A nanobody against a DUF1949 domain

An exposed strand is awkward to bind: its backbone needs precisely placed hydrogen-bond partners, and water competes for every polar group nearby. The site on this DUF1949 domain-containing protein from Acetobacteraceae posed that problem, with strands and a connecting turn that mixed acidic, basic and nonpolar side chains.

Target: GGLVRAYGGTAAECLRTAPSRPLVPMCGLTFHCGFSEHALMRARLLAMDATIEAETFGADGVDLRITLPQAREEEARARITDITRGQAVIRVVEDPDPETH

Starting nanobody: QVQLQESGGGTVQPGGSLKLSCSAAPEITLSKLNVGWFRQAPGQEREFVAGISNILDRPYYADSVKGRFTISRDNAMNAVYLQMNSVKAEDTAVYYCAALKPSGSIDAAEHYSYWGQGTQVTVSS

Folding the sequences together gives this model.
């Protein structure tokens, strides 16, 4: 079909809802990494489109909470495991829609 | 205003034990927050004692209390505790419970948004 442009006085009231991401099932993961691993960890997770929801810095490293599509959980687990050389204990968060307020 | 309330303070002999509790108003869910204990002696700045992260329930301790104090969280009771063992005279201070959202440094008081009013701990022979 063709595109039809509508002209007239009603164009100014076109309420446009911001596009939201489709309702893709999401998962949340939490884990700890050392300071020496942190920069690479962030780079690799962001490169696979994970969202870093929270970071708590302590004396021995960083606690992280991330979210990503559930279909990519195994890939994320593999990257976290590789970077931490098997030392990270990765837990699943049941509520991946975080306190963004 | 978010309110935290400390309890369990008092006088204790050197080498003794004391357990502090931090509870929150019903609208506050402590399990969603990092919780820290800080202390302040007269004429000194407030210093970090112990904290527990929301992300992993991971405990963190100042070097001066490591091995003697234990922080814990009870989500069913919406409470955080500080078990103080082998107390020393230098542990005498007002102890404050504080909370911050999950992002930030657990040991940096300036990162905490919610504070209790404090409970006095006095170590005396």
């Amino acid at each position: 079909g063709g595109l039809v442009r509508a002209y007239g006085g009603t164009a100014a009231e076109c309420l446009r809802t911001a596009p939201s991401r489709p309702l893709v099932p999401m998962c949340g993961l939490t884990f700890h990494c050392g300071f020496s691993e942190h920069a690479l960890m962030r780079a690799r997770l962001l490169a696979m489109d994970a969202t870093i929801e929270a970071e708590t810095f302590g004396a021995d490293g960083v606690d992280l909470r991330i979210t990503l599509p559930q279909a990519r959980e195994e890939e994320a687990r593999a990257r976290i495991t590789d970077i931490t050389r098997g030392q990270a204990v990765i837990r699943v968060v049941e509520d991946p829609d975080p306190e963004t307020h | 205003q978010v309110q935290l309330q400390e309890s369990g303070g008092g006088t204790v002999q050197p080498g003794g034990s004391l357990k502090l509790s931090c509870s929150a108003a019903p609208e506050i869910t402590l399990s969603k927050l990092n919780v820290g204990w800080f202390r302040q002696a007269p004429g000194q700045e407030r210093e970090f004692v112990a904290g527990i992260s929301n992300i992993l329930d991971r405990p963190y301790y100042a070097d001066s209390v490591k091995g003697r104090f234990t922080i814990s969280r009870d989500n069913a009771m919406n409470a955080v505790y500080l078990q103080m063992n082998s107390v020393k005279a230098e542990d005498t201070a007002v102890y404050y419970c504080a909370a911050l959202k999950p992002s930030g440094s657990i040991d940096a008081a300036e990162h905490y948004s919610y504070w209790g009013q404090g409970t006095q701990v006095t170590v005396s022979s």

All structures and outcomes here were computed predictions, and real binding may differ. Residues are numbered sequentially along each chain, without an antibody numbering scheme. Every mutation was made in the nanobody, on the best design so far, called the template.

1. The first design changed Asn34 to Ser in CDR1, Ser53 to Lys in CDR2 and Ser103 to Arg in CDR3. The original residues hydrogen-bonded to the target's Thr56, Asp63 and Glu55 backbone, respectively. Predicted affinity fell sharply, and no reliable pose emerged. Long side chains probably could not reproduce the short-range bonds of the serines, though any of the three mutations could have been responsible.

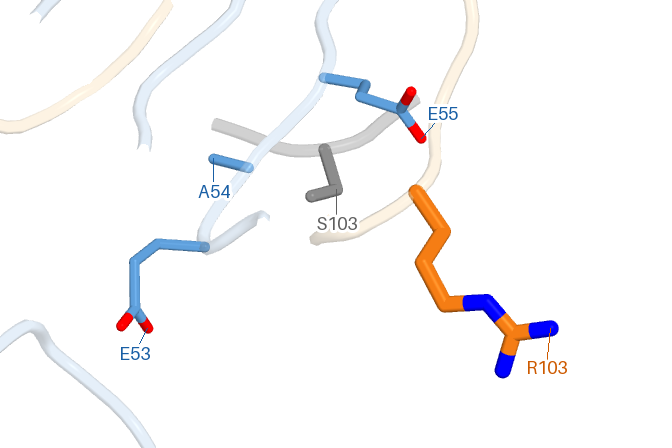
Ser103 to Arg, laid onto the template's pose near target Glu53, Ala54 and Glu55, with the old side chain gray, the new one orange and the target blue. Throughout, dashed lines are the polar contacts of just the one model drawn; the description keeps to bonds found in a majority of the models.

2. Ser53 to Ala and Ser103 to Leu removed the hydroxyls that bonded to target Asp63 and the Glu55 backbone. Computed binding went far down, again without a dependable placement. Since even little alanine featured here, bulk may not have been the whole problem: neither replacement could offer a side-chain hydrogen bond.

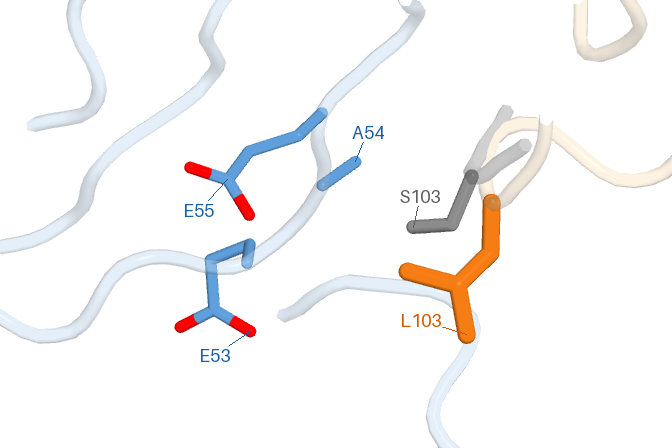
Ser103 to Leu, laid onto the template's pose beside target Glu53, Ala54 and Glu55.

3. Ser103 to Thr altered the partner of the target's Glu55 backbone, while Ala109 to Glu changed a CDR3 residue with no lasting contact. Predicted affinity rose, and this became the template. Thr103 kept the hydrogen bond, Glu109 stayed clear of the target, and nanobody Asn54 gained a bond to target Arg65. Threonine retains a hydroxyl and may have steadied the loop, but the two mutations were not separated.

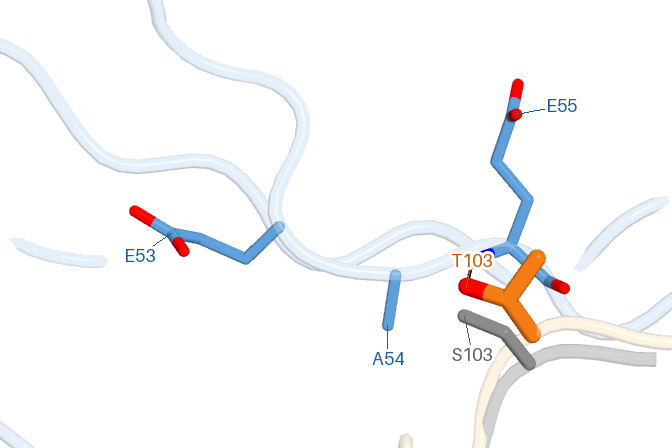
Ser103 to Thr beside target Glu53, Ala54 and Glu55.

4. Lys32 to Arg in CDR1 was paired with Ser105 to Asn in CDR3. The old residues only grazed target Asp97 and Phe57, respectively. Computed binding held level, and the template stayed. The replacements made equally faint contacts, as might be expected at the rim of an interface.

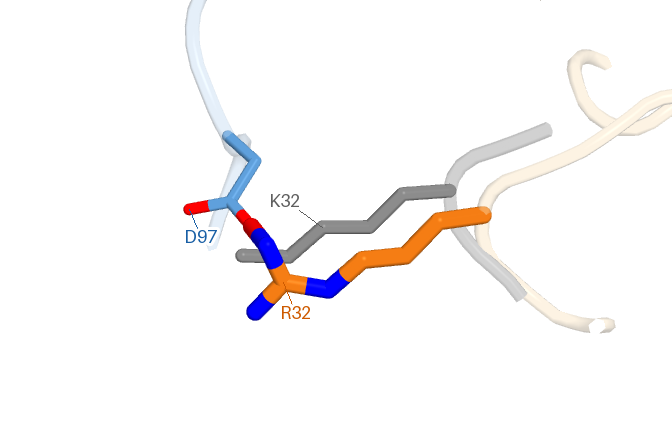
Lys32 to Arg near target Asp97.

5. Lys32 to Arg, at the position brushing target Asp97, next came with Asp107 to Leu, at a CDR3 position without a stable contact. Predicted affinity fell. Arg32 formed a salt bridge with target Asp97 and touched Glu99, and Leu107 lay against target Gly58 and Ala59, while nanobody Ser53 stopped touching target Thr56. These mostly added contacts did not explain the decline.

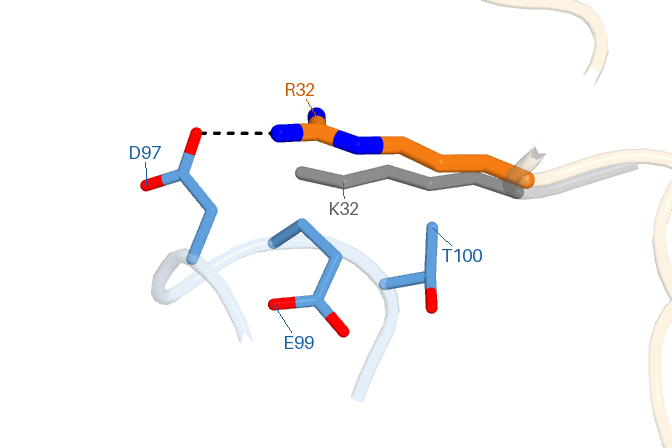
Lys32 to Arg with target Asp97, Glu99 and Thr100.

6. This design combined Leu56 to Phe, Pro102 to Glu and Ser105 to Asn. Leu56, in CDR2, rested on target Thr30, Phe31, His32 and Asp63; the Pro102 backbone bonded to target Thr56; Ser105 skimmed target Phe57. Computed binding went down steeply. Phe56 reached target Val89 and Arg91 but left Asp63, and Glu102 formed a salt bridge with target Arg65, which lost its bond to nanobody Asn54. A larger ring, or the loss of proline's rigidity, may have outweighed the new charge pair.

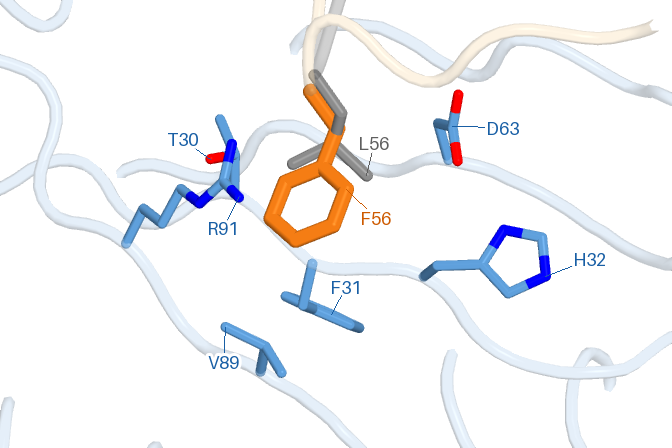
Leu56 to Phe among target Thr30, Phe31, His32, Asp63, Val89 and Arg91.

7. Ile28 to Leu changed a CDR1 residue away from the target, and Ser105 to Asn changed one at the edge of target Phe57. Predicted affinity was essentially unchanged, so neither was kept. Contacts at both positions stayed as they were, suggesting that neither side chain contributed much.

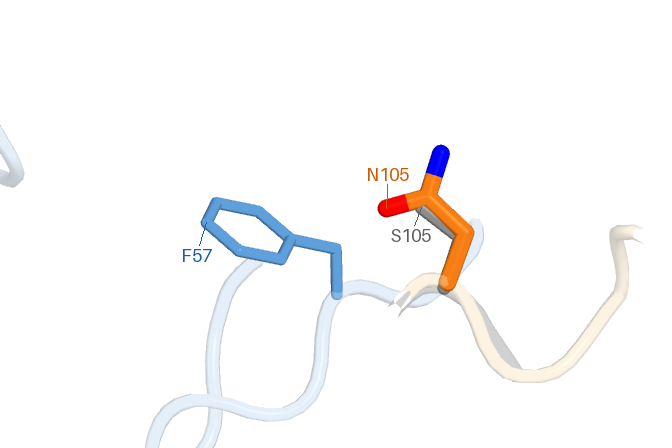
Ser105 to Asn beside target Phe57.

8. Three CDR2 mutations came together: Ile55 to Tyr, Leu56 to Gly and Arg58 to Leu. Ile55 nestled among target Thr30, Ala54, Glu55, Asp63, Leu64 and Arg65, and Leu56 covered the neighboring patch. Arg58 lay on target His32 and Asp63, hydrogen-bonding to His32 and forming a salt bridge with Asp60. Predicted affinity plunged, and the nanobody could not be placed with confidence. Crowding, a cavity and a missing charge were all plausible causes.

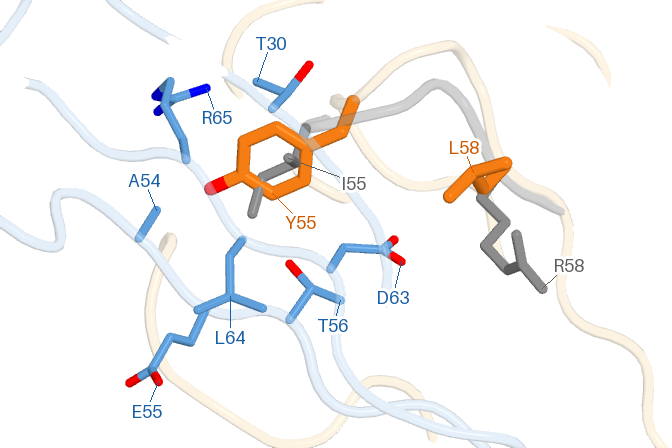
Ile55 to Tyr and Arg58 to Leu, laid onto the template's pose near target Thr30, Ala54, Asp63 and Arg65.

9. Lys32 to Thr, Leu56 to Tyr and Ile106 to Val followed. Lys32 brushed target Asp97, Leu56 covered target Thr30 to His32, and Ile106 leaned on target Thr56 while its backbone paired with Phe57. Computed binding went a long way down, leaving no trustworthy pose. Both aromatic replacements for Leu56 had now appeared in poor designs, hinting at a size limit, although shortening Ile106 could also have hurt.

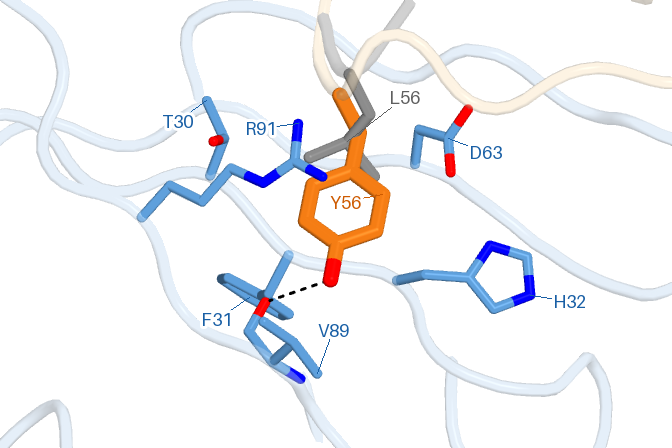
Leu56 to Tyr with target Thr30, Phe31, His32, Asp63, Val89 and Arg91.

10. Leu56 to Gly and Arg58 to Tyr replaced two residues lying against target His32 and Asp63, the arginine also pairing with Asp60. Predicted affinity fell heavily. Gly56 kept a backbone bond to target Arg91 but lost all of leucine's packing. Tyr58 hydrogen-bonded to target His32 and Asp60, and nanobody Tyr60 gained contacts there, but nanobody Gly104 lost its backbone bond to target Glu55. Neutral contacts apparently could not make up for the lost packing and salt bridge.

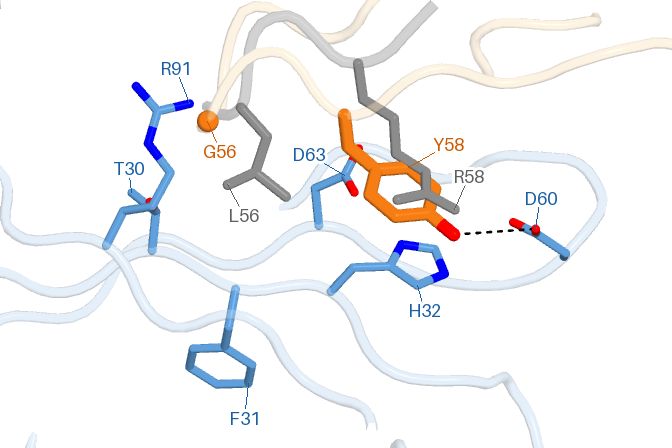
Arg58 to Tyr and Leu56 to Gly near target Thr30, Phe31, His32, Asp60 and Asp63.

11. Lys32 to Arg, near target Asp97, was joined by Leu100 to Met, at a CDR3 position with no persistent contact. Computed binding went up, and both mutations entered the template. Arg32 now touched target His101, while Met100 made no steady contact. Because Arg32 had brought no gain in earlier combinations, methionine may have helped by shaping CDR3, but it was never tested alone.

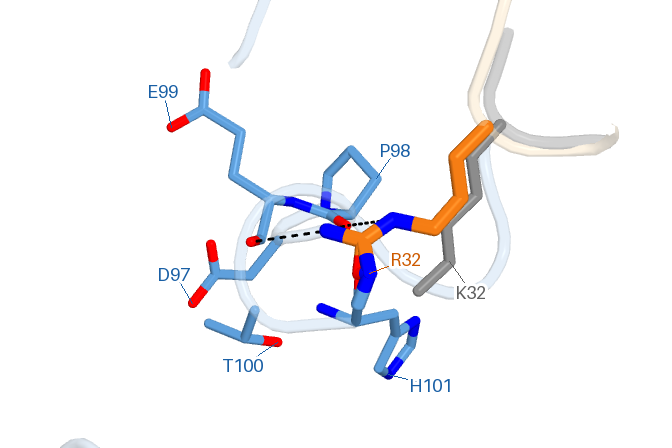
Lys32 to Arg beside the target's Asp97 to His101 segment.

12. This design carried Arg58 to Tyr, Pro102 to Arg and Thr103 to Trp. Arg58 paired with target Asp60, Pro102 touched target Ala54 and bonded to Thr56, and Thr103 bonded to the target's Glu55 backbone. Predicted affinity fell a great deal. Tyr58 lost the salt bridge, and Arg102 brought positive charge close to target Arg65. Trp103 spread over target Ile52 to Glu55, bonding to the Glu53 backbone instead. The extra surface probably did not repay the poorer electrostatics.

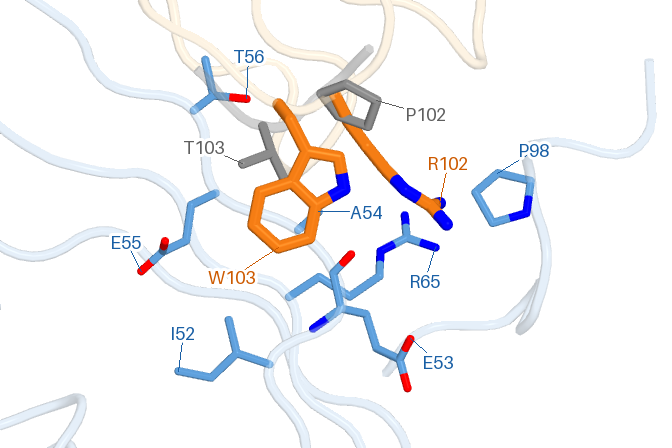
Pro102 to Arg and Thr103 to Trp along target Ile52 to Thr56, with Arg65 and Pro98.

13. Arg58 to Tyr was then combined with Pro102 to Ala, changing the partners of target Asp60 and His32 and of target Ala54 and Thr56. Down went computed binding, by a wide margin. Tyr58 offered Asp60 only a neutral hydrogen bond and no longer bonded to His32. Ala102 kept the backbone bond to Thr56 but lost touch with Ala54. All three Tyr58 designs fared badly, which suggested that the charge mattered, although each carried other mutations.

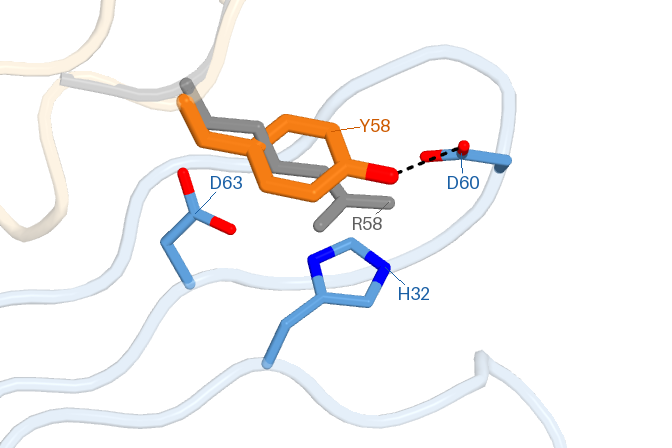
Arg58 to Tyr with target His32, Asp60 and Asp63.

14. Asn54 to Ala removed a CDR2 side chain bonded to target Arg65, while Asp107 to Leu and Ala108 to Lys changed CDR3 residues without regular contacts. Predicted affinity rose, making this the new template. Ala54 barely reached Arg65, so that bond was evidently dispensable. Leu107 covered target Gly58 and Ala59, and Lys108 stayed free. Making the loop less negative may have suited this acidic site, but Leu107 had made the same contacts in design 5, so it could not be credited alone.

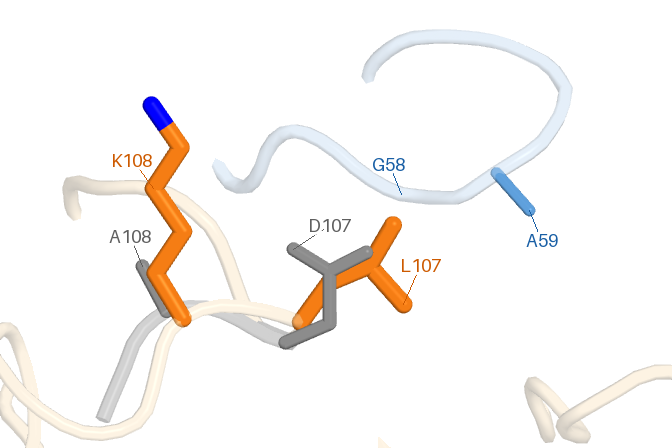
Asp107 to Leu and Ala108 to Lys near target Gly58 and Ala59.

15. Ser53 to Tyr, Arg58 to Asn and Gly104 to Lys came next. Ser53 bonded to target Asp63, Arg58 held target His32 and Asp60, and the Gly104 backbone paired with target Glu55 and Phe57. Computed binding went down drastically, with no credible pose. Large side chains probably found no room where serine and glycine had sat, and asparagine could not form the salt bridge.

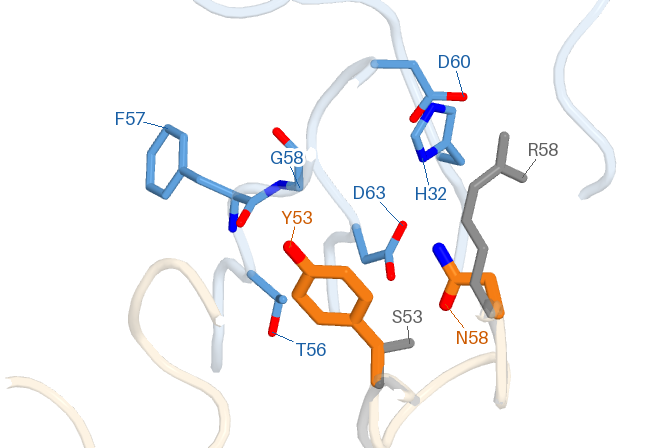
Arg58 to Asn and Ser53 to Tyr, laid onto the template's pose near target His32, Thr56, Asp60 and Asp63.

16. Ile28 to Leu and Ser105 to Asn returned on the newer template, where Ile28 still had no steady contact and Ser105 grazed target Phe57. Predicted affinity hardly moved, and the template was retained. Asn105 sat more fully against Phe57, apparently to little benefit.

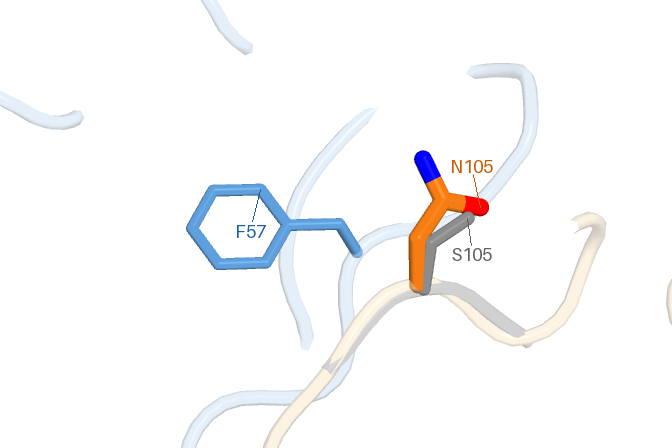
Ser105 to Asn next to target Phe57.

17. Asp57 to Gly and Pro59 to Thr changed CDR2 residues lacking stable contacts, and Ser105 to Ile changed the light contact with target Phe57. Computed binding stayed about the same, so none was adopted. Ile105 rested on Phe57 and nanobody Arg58 gained a salt bridge to target Asp63, but nanobody Leu56 and Tyr60 lost their bonds to target Arg91 and Asp63. Gains and losses may have cancelled.

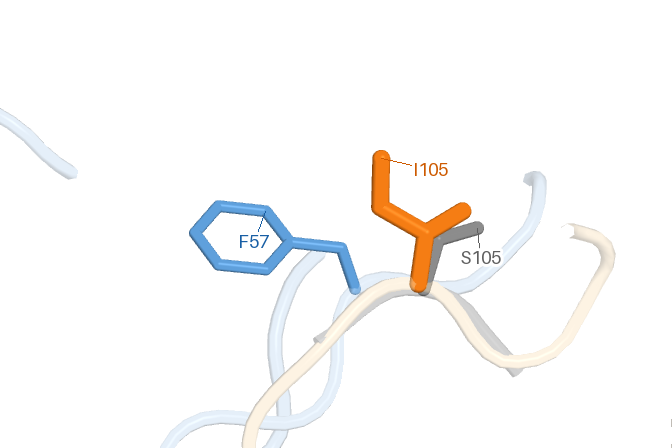
Ser105 to Ile next to target Phe57.

18. Thr103 to Met and Ile106 to Thr altered the hydroxyl bonded to the target's Glu55 backbone and the side chain resting on target Thr56. Predicted affinity fell far below the template's. Met103 touched target Ala54 and Glu55 without the hydrogen bond. Thr106 added a bond to the target's Phe57 backbone but left Thr56, and the backbone pairing of nanobody Pro102 shifted from target Thr56 to Glu55. Exchanging polar and nonpolar roles seemed to disturb the loop's fit.

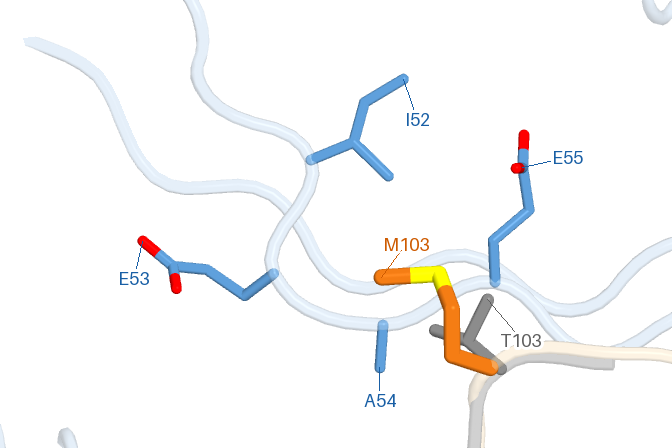
Thr103 to Met along target Ile52 to Glu55.

Design 14 was the best overall, with a confidently modelled interface and predicted affinity far above the start. It carried Lys32 to Arg, Asn54 to Ala, Leu100 to Met, Ser103 to Thr, Asp107 to Leu, Ala108 to Lys and Ala109 to Glu.

Final nanobody: QVQLQESGGGTVQPGGSLKLSCSAAPEITLSRLNVGWFRQAPGQEREFVAGISAILDRPYYADSVKGRFTISRDNAMNAVYLQMNSVKAEDTAVYYCAAMKPTGSILKEEHYSYWGQGTQVTVSS

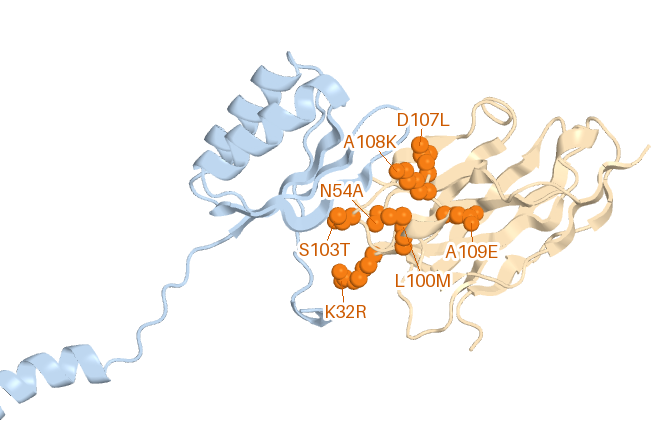
The final complex, with the target pale blue, the nanobody pale orange and side chains that differ from the start as orange spheres.

The predictions favored a binder that gripped the target's Glu55 to Phe57 strand with CDR3: rigid Pro102, a small hydroxyl at 103, glycine at 104 and nonpolar Ile106, supported by Asn34 bonding to target Thr56. In CDR2 they favored aliphatic Ile55 and Leu56 over the face around target Thr30, hydroxyls from Ser53 and Tyr60 for target Asp63, and positive Arg58 for target His32 and Asp60. Nanobody positions 28 and 105 tolerated the changes tried. Since mutations always came in groups, the warnings apply to patterns: predicted binding suffered with bulk at 53 or 103, loss of their hydroxyls, rings or glycine at 56, and replacement of Arg58 or Pro102, even when new contacts appeared.